# Designing a minibinder against holo-[acyl-carrier-protein] synthase

The target is holo-[acyl-carrier-protein] synthase from Bacillaceae.

Target sequence: MIIGIGIDLVEIPRIKGIIENKGSHFLQKVFTQKELAGAPLNPQRKIEYLAGRFAGKEAVAKAFGTGIGKQLNWKDIEISSLDSGKPIVVIKSTEVEKENLTIHISISHTKTIAIAKVIIEQI

Starting binder: MSDELKYIIKLLKKLAKELEKGGNSEDAKENAEIIEELIKYLEENGENENVKVGIDLEDLKILIKAFKSYLQ

The two are predicted to dock like this:
């Protein structure tokens, strides 16, 4: 049973600019240590990876109906990778119902736009 | 289908078309497929009051305009 649908799109140059201006502060505010450790070494691919996770977190929060905020903040949403590279979502907040939920996420990008789509299914 | 949901779907179809204009690369197809799949979920579930739909219309409009500029 589908209970939530969310999408977000973010301009990759905007994320690059934020990282260049706010660097460590932005990264530590938005991303978990696991997400940062999983980032590619190549600077351009790292920006694309981070932009994708940023859009992914926004899309997850939209699909829950909360948006990013007190109930579901940036680090409450961890987007990990399977060995295949497929993104998966881990919800760390206790403020939202997450039992019996499957969260499906798809992340892709162009050269300038990161796109994330989220479907929340209740089993 | 509500007028708002019809309009969201119209904007998403326009976005998918703009993403396909990014070329016939694997990335362009993958990007368009994400939006096309989203449209299908909305058509099937978007009128269900128990389904939360997290789509910002103003952001979609801005992104469609910006994406057209990127392709030129």
């Amino acid at each position: 049973m589908i209970i939530g649908i969310g999408i977000d799109l973010v301009e990759i140059p905007r994320i690059k600019g934020i990282i260049e201006n706010k660097g460590s502060h932005f990264l530590q505010k938005v991303f978990t240590q696991k997400e940062l450790a999983g980032a590619p070494l190549n600077p351009q691919r790292k920006i694309e990876y981070l932009a994708g996770r940023f859009a992914g977190k926004e899309a997850v929060a939209k699909a829950f109906g909360t948006g990013i905020g007190k109930q579901l903040n940036w680090k409450d949403i961890e987007i990990s990778s399977l060995d295949s590279g497929k993104p998966i979502v881990v919800i760390k907040s206790t403020e939202v119902e997450k039992e019996n939920l499957t969260i499906h996420i798809s992340i892709s990008h162009t050269k300038t736009i990161a796109i994330a789509k989220v479907i929340i299914e209740q089993i | 289908m509500s007028d708002e949901l019809k309009y969201i779907i119209k904007l998403l179809k326009k976005l998918a078309k703009e993403l396909e204009k990014g070329g016939n690369s694997e990335d362009a197809k993958e990007n368009a497929e994400i939006i096309e799949e989203l449209i299908k979920y909305l058509e099937e579930n978007g009128e269900n009051e128990n389904v939360k739909v997290g789509i910002d219309l103003e952001d979609l409009k801005i992104l469609i305009k910006a994406f057209k500029s990127y392709l030129q």

Every structure and every binding outcome below was computed, not measured, so whether any of these designs really binds is unknown.

## Step 1: L19F, K52F, L63V and Y70L

L19F, K52F, L63V and Y70L were made together on the starting design, and the calculation strongly disfavored the set, so none was kept. Leu19 on helix 1 had rested against the target's Ile115, and Leu63 on helix 3 against its Leu9. Lys52, on the binder's strand, had backbone hydrogen bonds to the backbones of target Ile3 and Ile5, while its side chain covered Phe64 and Gly65. Tyr70, on helix 3, only grazed Thr112. The changed binder had no dependable modelled position, so its new contacts can't be read. One possible factor is that valine, smaller than leucine, filled less space beside Leu9.

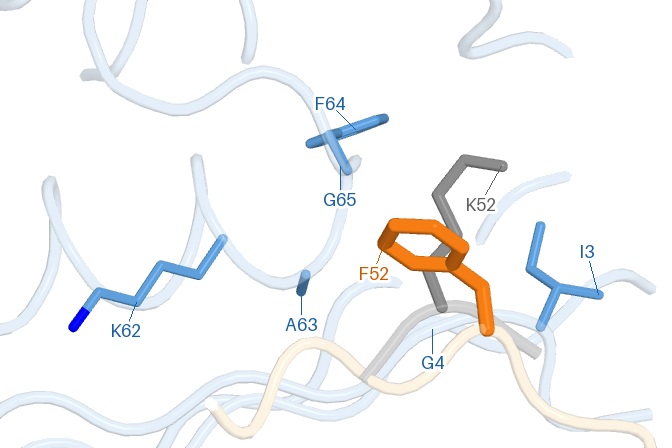
K52F near the target's Ile3, Gly4 and Lys62 to Gly65, with the old side chain in gray, the new one in orange and the target's residues in blue. Here and below, any dashes link polar atoms that lie close in one sampled model; the description keeps to bonds found in a majority of the models.

## Step 2: L15M, I34L, K52R and G54I

With L15M, I34L, K52R and G54I, the binder came out behind the best design so far in the prediction, and all four were dropped. The binder settled differently on the target. Met15 lost the hold Leu15 had on target Leu9. Leu34, on helix 2, exchanged Ser106, Ser108 and Lys117 for Thr110, Ile113 and Ile115. Ile54 kept the strand's backbone hydrogen bonds to Ile5 and Ile7 and added contact with Lys62, but Arg52 lost its own backbone pairing and only brushed Ile5. That lost pairing may have outweighed the gains, which included a salt bridge from the binder's Asp27 to target Lys111.

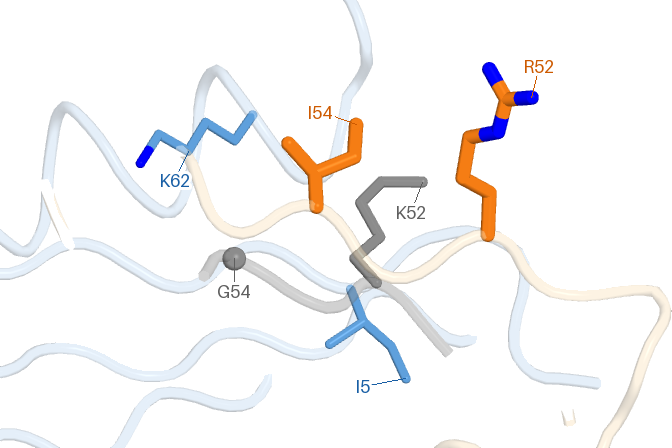
K52R and G54I near the target's Ile5 and Lys62, with the old binder laid onto the new pose.

## Step 3: E30L, N45V, N50Q and Y70L

The changes E30L, N45V, N50Q and Y70L brought a large predicted loss, and the best design so far stood. Asn45, near the end of helix 2, had lain against the target's Ile2. The other three had made only slight contact: Glu30 with Ser108, Asn50 in the loop with Ile3, and Tyr70 with Thr112. No trustworthy placement emerged for the variant. Leucine at 30 and 70 set greasy side chains near a serine and a threonine, a poor match in polarity that may have contributed.

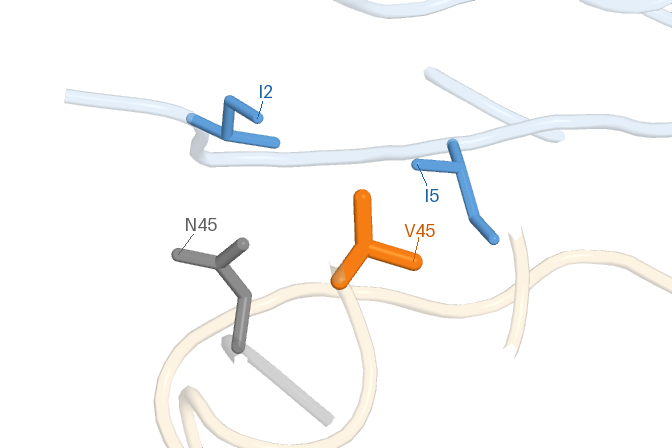
N45V near the target's Ile2 and Ile5.

## Step 4: E37Q, K52M, G54M and Y70L

E37Q, K52M, G54M and Y70L made up this step, which was expected to give a much weaker binder; nothing was carried forward. Glu37 on helix 2 had formed a salt bridge with the target's Lys117. Lys52 and Gly54 had paired through their backbones with the target's strand, at Ile3, Ile5 and Ile7, and Tyr70 had lightly touched Thr112. The modelled complex was too uncertain to show what replaced these contacts. Glutamine has no charge to offer Lys117, which may be part of the loss.

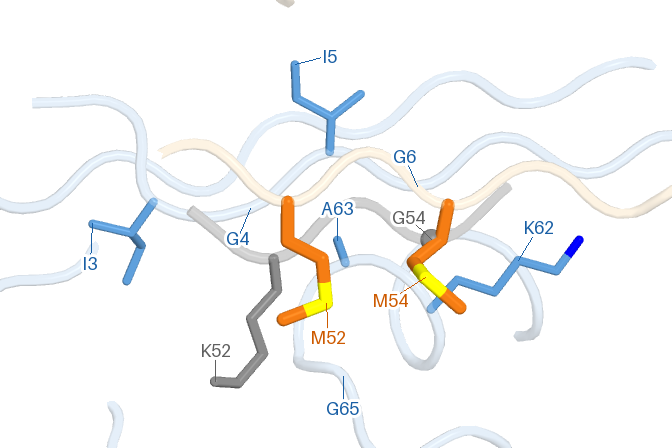
K52M and G54M near the target's Ile3 to Gly6, Lys62, Ala63 and Gly65.

## Step 5: L19Q, E30K, E37L and V51A

L19Q, E30K, E37L and V51A together were disfavored by the calculation, and the best design so far was left unchanged. Gln19 gave up Ile115 for a hydrogen bond to the target's Ser108. Leu37 lost the salt bridge with Lys117 and lay against Ile2 and Ile119 instead. Ala51, in the loop, no longer held Ile2, Ile3 and Ile5 as Val51 had. The binder also shifted, and its Asn31 now hydrogen-bonded to Ser106 and Lys117 rather than to Ser108 and the backbone of His109. Lys30 ended up near the target's Lys86, and that repulsion between positive charges probably didn't help.

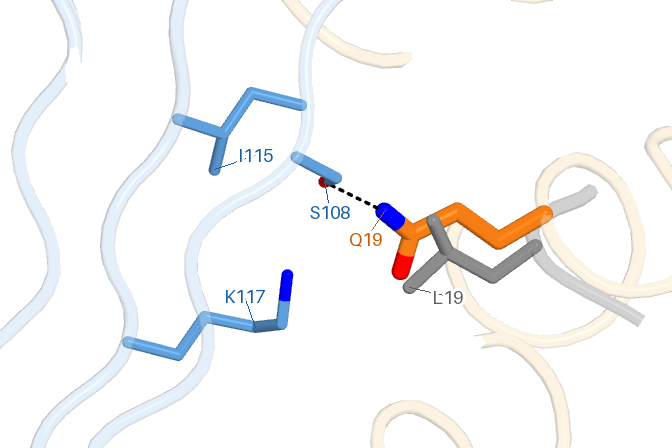
L19Q near the target's Ser108, Ile115 and Lys117, with the old binder laid onto the new pose.

## Step 6: E37R, L38R, I55P and L63F

Adding E37R, L38R, I55P and L63F left the binder far behind in the prediction, and none was retained. Leu38 on helix 2 had covered target Ile7 and Lys117, Ile55 on the strand had also met Ile7, and Leu63 had met Leu9. Glu37 had paired with Lys117. The variant's position was unreliable, so its contacts are unknown. Arginine at 37 and 38 placed positive charge where Lys117 was already positive, a likely source of trouble.

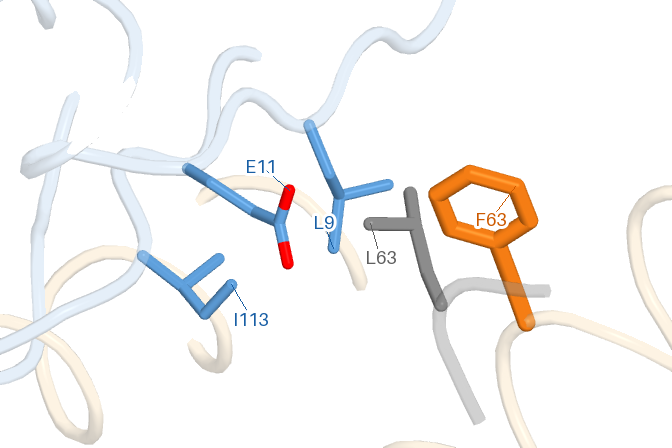
L63F near the target's Leu9, Glu11 and Ile113, with the variant laid onto the earlier design's pose.

## Step 7: L15K, L42F, V53T and L60A

L15K, L42F, V53T and L60A produced a large predicted loss, so the best design so far remained as it was. Leu15 had sat against the target's Leu9, and Leu42 on helix 2 against Ile5. Val53 on the strand and Leu60 on helix 3 had touched Ile5 and Leu9 only lightly. No new contacts could be read from the unsettled model. Lysine's charge may have suited greasy Leu9 poorly.

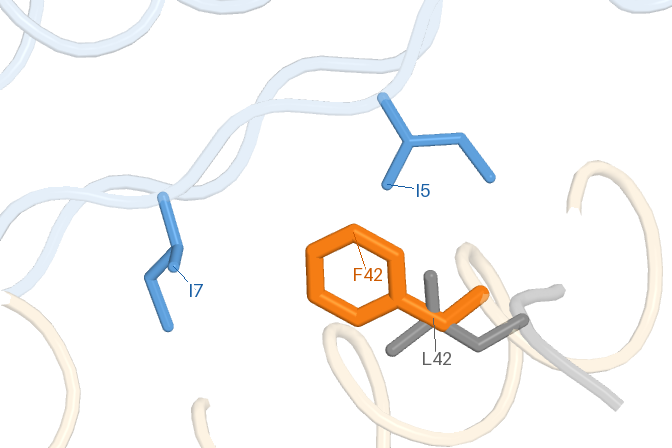
L42F near the target's Ile5 and Ile7, with the variant laid onto the earlier design's pose.

## Step 8: L15R, D27T, L42A and G54A

The binder carrying L15R, D27T, L42A and G54A was predicted to be much weaker, and all four changes were discarded. They affected Leu15 against target Leu9, Leu42 against Ile5, and Gly54, whose backbone paired with Ile5 and Ile7. Asp27, in the loop before helix 2, had made only faint contact with Ser108 and His109. Again the model gave no firm placement. Small alanine at 42 would probably leave Ile5 less well covered.

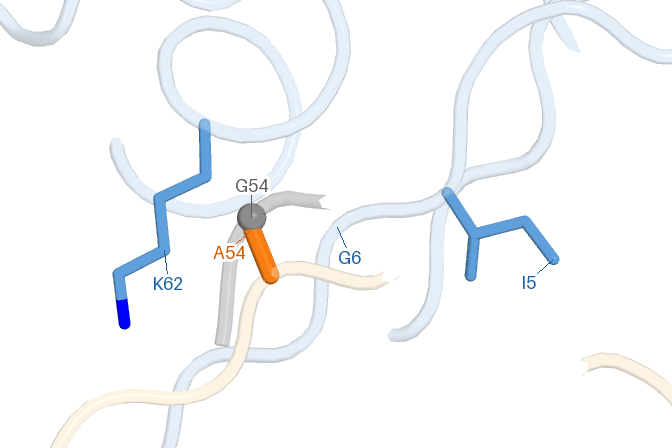
G54A near the target's Ile5, Gly6 and Lys62.

## Step 9: D59V

D59V was made alone, and it was strongly disfavored by the calculation; Asp59 stayed. On helix 3, Asp59 had sat near the target's Asp8, two negative charges close together. Val59 removed that clash and gained contact with Leu9, yet the binder shifted and its Asn31 lost Ser108, His109 and Ile115. A greasy side chain may sit badly among the charged groups here, but the contacts don't fully explain so large a loss.

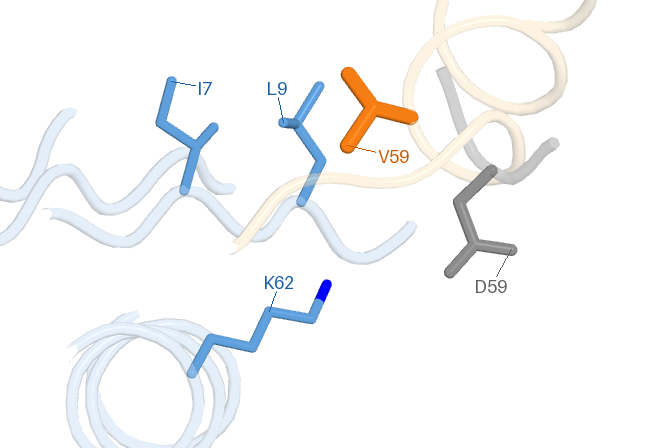
D59V near the target's Ile7, Leu9 and Lys62.

## Step 10: L15A, L19P, E30R and D59Q

Taken together, L15A, L19P, E30R and D59Q came out behind in the prediction, and the best design so far was kept. Ala15 and Pro19 lost the helix 1 contacts with target Leu9 and Ile115. Elsewhere there were gains: Arg30 hydrogen-bonded to the backbone of His109, and Gln59 to Asp8, Lys62 and the backbone of Leu9. The binder shifted, costing Asn31 its contacts. The smaller greasy surface on helix 1 may have mattered, though the step can't separate the four changes.

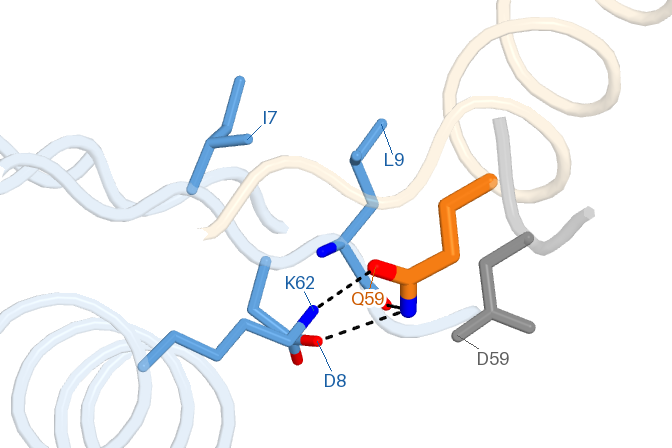
D59Q near the target's Ile7, Asp8, Leu9 and Lys62.

## Step 11: L19K, D27G, L38I and N50D

L19K, D27G, L38I and N50D were tried as a set, a predicted loss, and none was carried forward. Lys19 and Gly27 made no lasting contact with the target. Ile38 touched Ile7 and Leu9 only weakly, where Leu38 had covered Ile7 and Lys117, and Asp50 stayed at the margin beside Ile3, as Asn50 had. The binder shifted, and Asn31 again lost its contacts. Charged lysine was probably a poor partner for greasy Ile115.

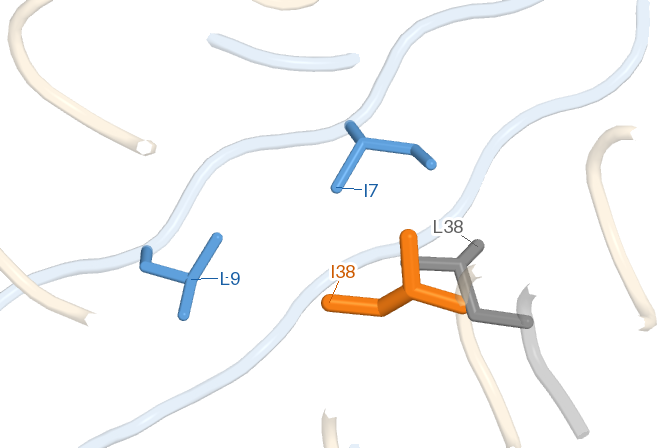
L38I near the target's Ile7 and Leu9, with the old binder laid onto the new pose.

## Step 12: I34T, Y41G, L60N and L63M

For I34T, Y41G, L60N and L63M, the calculation gave a far weaker expected binder, and the best design so far held. Ile34 had covered target Ser106, Ser108 and Lys117; Tyr41, also on helix 2, had covered Ile2 and Ile119. Leu63 had met Leu9, with Leu60 at its edge. The variant's placement couldn't be trusted. Glycine has no side chain to replace the tyrosine's broad cover, a plausible contributor.

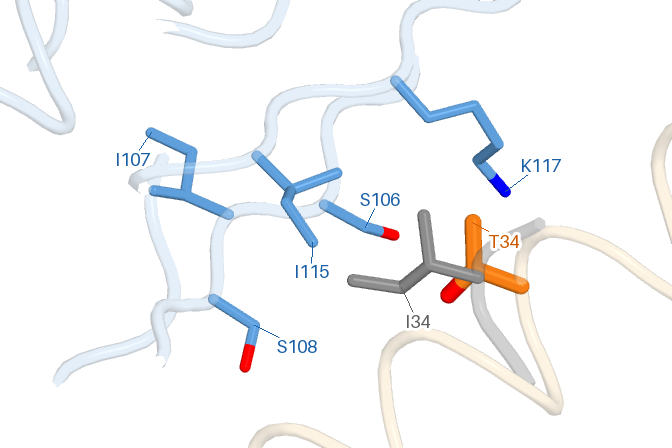
I34T near the target's Ser106 to Ser108, Ile115 and Lys117, with the variant laid onto the earlier design's pose.

## Step 13: E30Q, I35F, L42W and D59T

E30Q, I35F, L42W and D59T were combined, and the result fell far behind in the prediction, so all were dropped. Leu42 had rested on the target's Ile5, Ile35 on helix 2 had grazed Ile7 and Ile115, Glu30 had grazed Ser108, and Asp59 had sat near Asp8. The model didn't settle on new contacts. The bulk of phenylalanine and tryptophan may have been too much for helix 2 to fit closely.

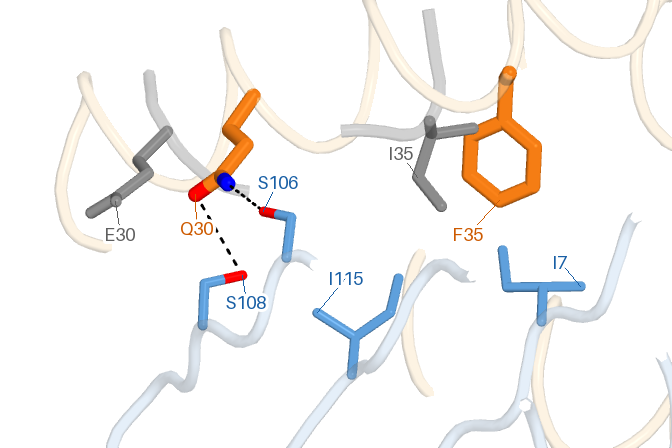
I35F and E30Q near the target's Ile7, Ser106, Ser108 and Ile115.

## Step 14: D27N

D27N, a single change, came out ahead in the prediction and was carried forward. Asp27 had made only marginal contact with target Ser108 and His109, whereas Asn27 formed a hydrogen bond to the backbone of His109. Asparagine is close to aspartate in size but uncharged, which probably suits this polar stretch of backbone better.

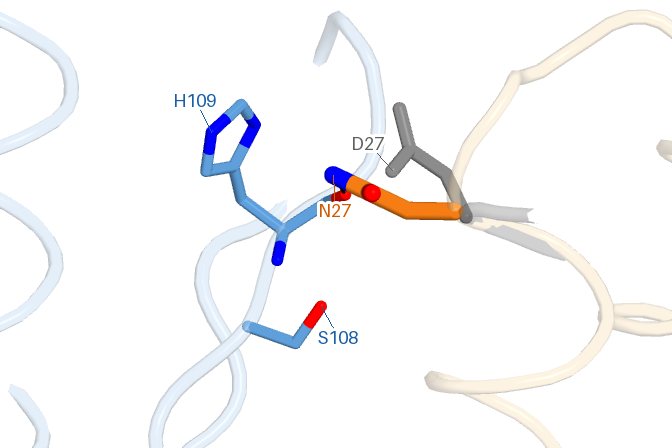
D27N near the target's Ser108 and His109.

## Step 15: L12A, N31F, L38P and L63K

Built on the design with Asn27, the set L12A, N31F, L38P and L63K brought a large predicted loss, and none was kept. Phe31 covered the target's Ser108, His109, Thr110, Ile113 and Ile115, but lost Asn31's hydrogen bonds. Pro38 still met Ile7 and Lys117, and Lys63 still met Leu9. Ala12 lost a slight touch on Ile7, while Leu15 and Leu19 let go of Leu9 and Ile115. With so much contact retained, the contacts don't explain the size of the loss.

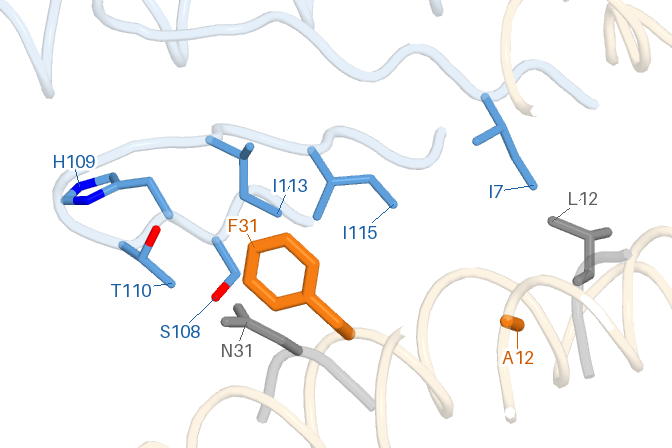
N31F and L12A near the target's Ile7, Ser108 to Thr110, Ile113 and Ile115.

## Step 16: N31I, I34M, L63I and Y70E

N31I, I34M, L63I and Y70E, also added to the design with Asn27, were favored by the calculation, and all four were carried forward. Ile31 gave up Asn31's hydrogen bonds but covered Ser108, His109 and Ile115. Met34 reached Ser106 and Ile115, and Ile63 kept Leu63's place on Leu9. Glu70 formed hydrogen bonds to Thr110 and Thr112 and to the backbones of Lys111 and Thr112. Nearby, Asp59 gained a salt bridge with the target's Lys62, though Leu15 and Leu19 lost their contacts. Glu70's polarity probably suited this threonine-rich loop, but no single change can claim the gain.

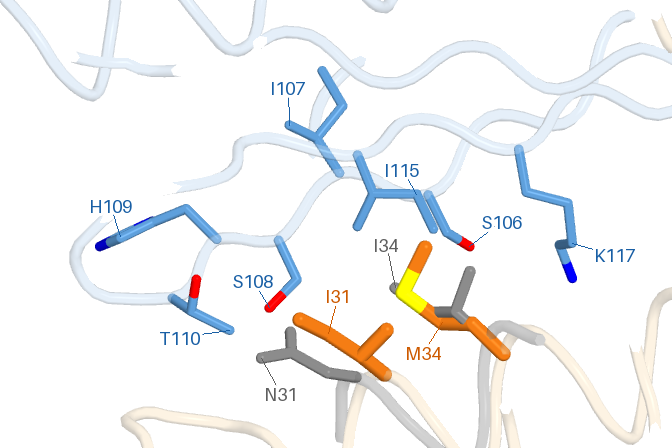
I34M and N31I near the target's Ser106 to Thr110, Ile115 and Lys117.

## Step 17: K52Q

K52Q alone was predicted to leave binding about level with the best design so far, so Lys52 stayed. Gln52 kept the backbone hydrogen bonds to the target's Ile3 and Ile5 and the contact with Gly65, adding Ala63, while Glu70 lost its hydrogen bond to the backbone of Thr112. The unchanged strand pairing probably explains why so little moved.

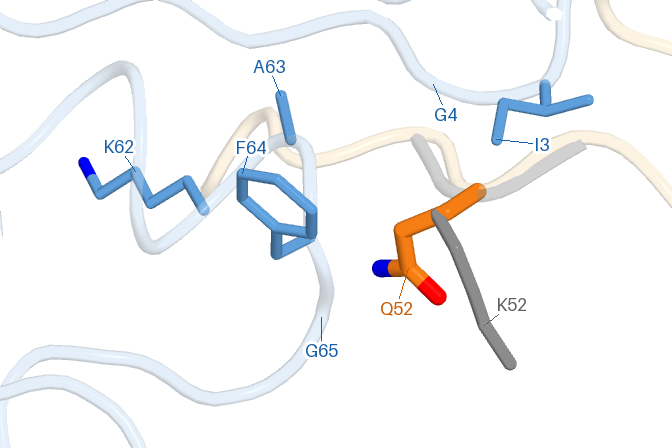
K52Q near the target's Ile3, Gly4 and Lys62 to Gly65.

## The final design

The best design overall is the one from step 16, carrying D27N, N31I, I34M, L63I and Y70E. It is predicted to be a much stronger binder than the starting design.

Final binder: MSDELKYIIKLLKKLAKELEKGGNSENAKEIAEMIEELIKYLEENGENENVKVGIDLEDLKIIIKAFKSELQ

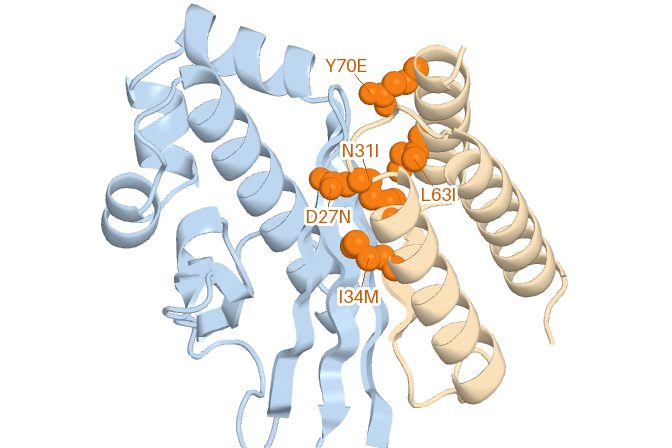
The whole final complex, with the target in pale blue, the binder in pale orange and the side chains that differ from the start as orange spheres.

## What this target wants from a binder

The predictions favor a binder strand whose backbone pairs with the target's Ile3, Ile5 and Ile7, through positions 52 and 54. At 52, lysine and glutamine served about equally; at 54, every replacement for glycine came in a losing group.

Helix 2 carries most of the greasy contact. Leu38, Tyr41 and Leu42 cover Ile2, Ile5, Ile7 and Ile119, and no replacement there was in a winning set. Positions 31 and 34 accept medium-sized greasy side chains, isoleucine and methionine, facing Ser106, Ser108 and Ile115. Glu37 is best left negative opposite Lys117.

Around His109 to Thr112, polar side chains look useful. Asn27 has the clearest support, since it was tested alone; Glu70 did well only in company, while leucine at 70 appeared only in losing groups. On helix 3, position 63 wants a greasy side chain against Leu9, with isoleucine in the winning set. Asp59 is worth keeping despite nearby Asp8, as valine alone was costly.

Best avoided are positive charges near Lys117 or Lys86 and greasy replacements at 59. Helix 1 is less certain: changes at 15 and 19 always sat in losing groups, yet the final design lacks both leucines' contacts with the target.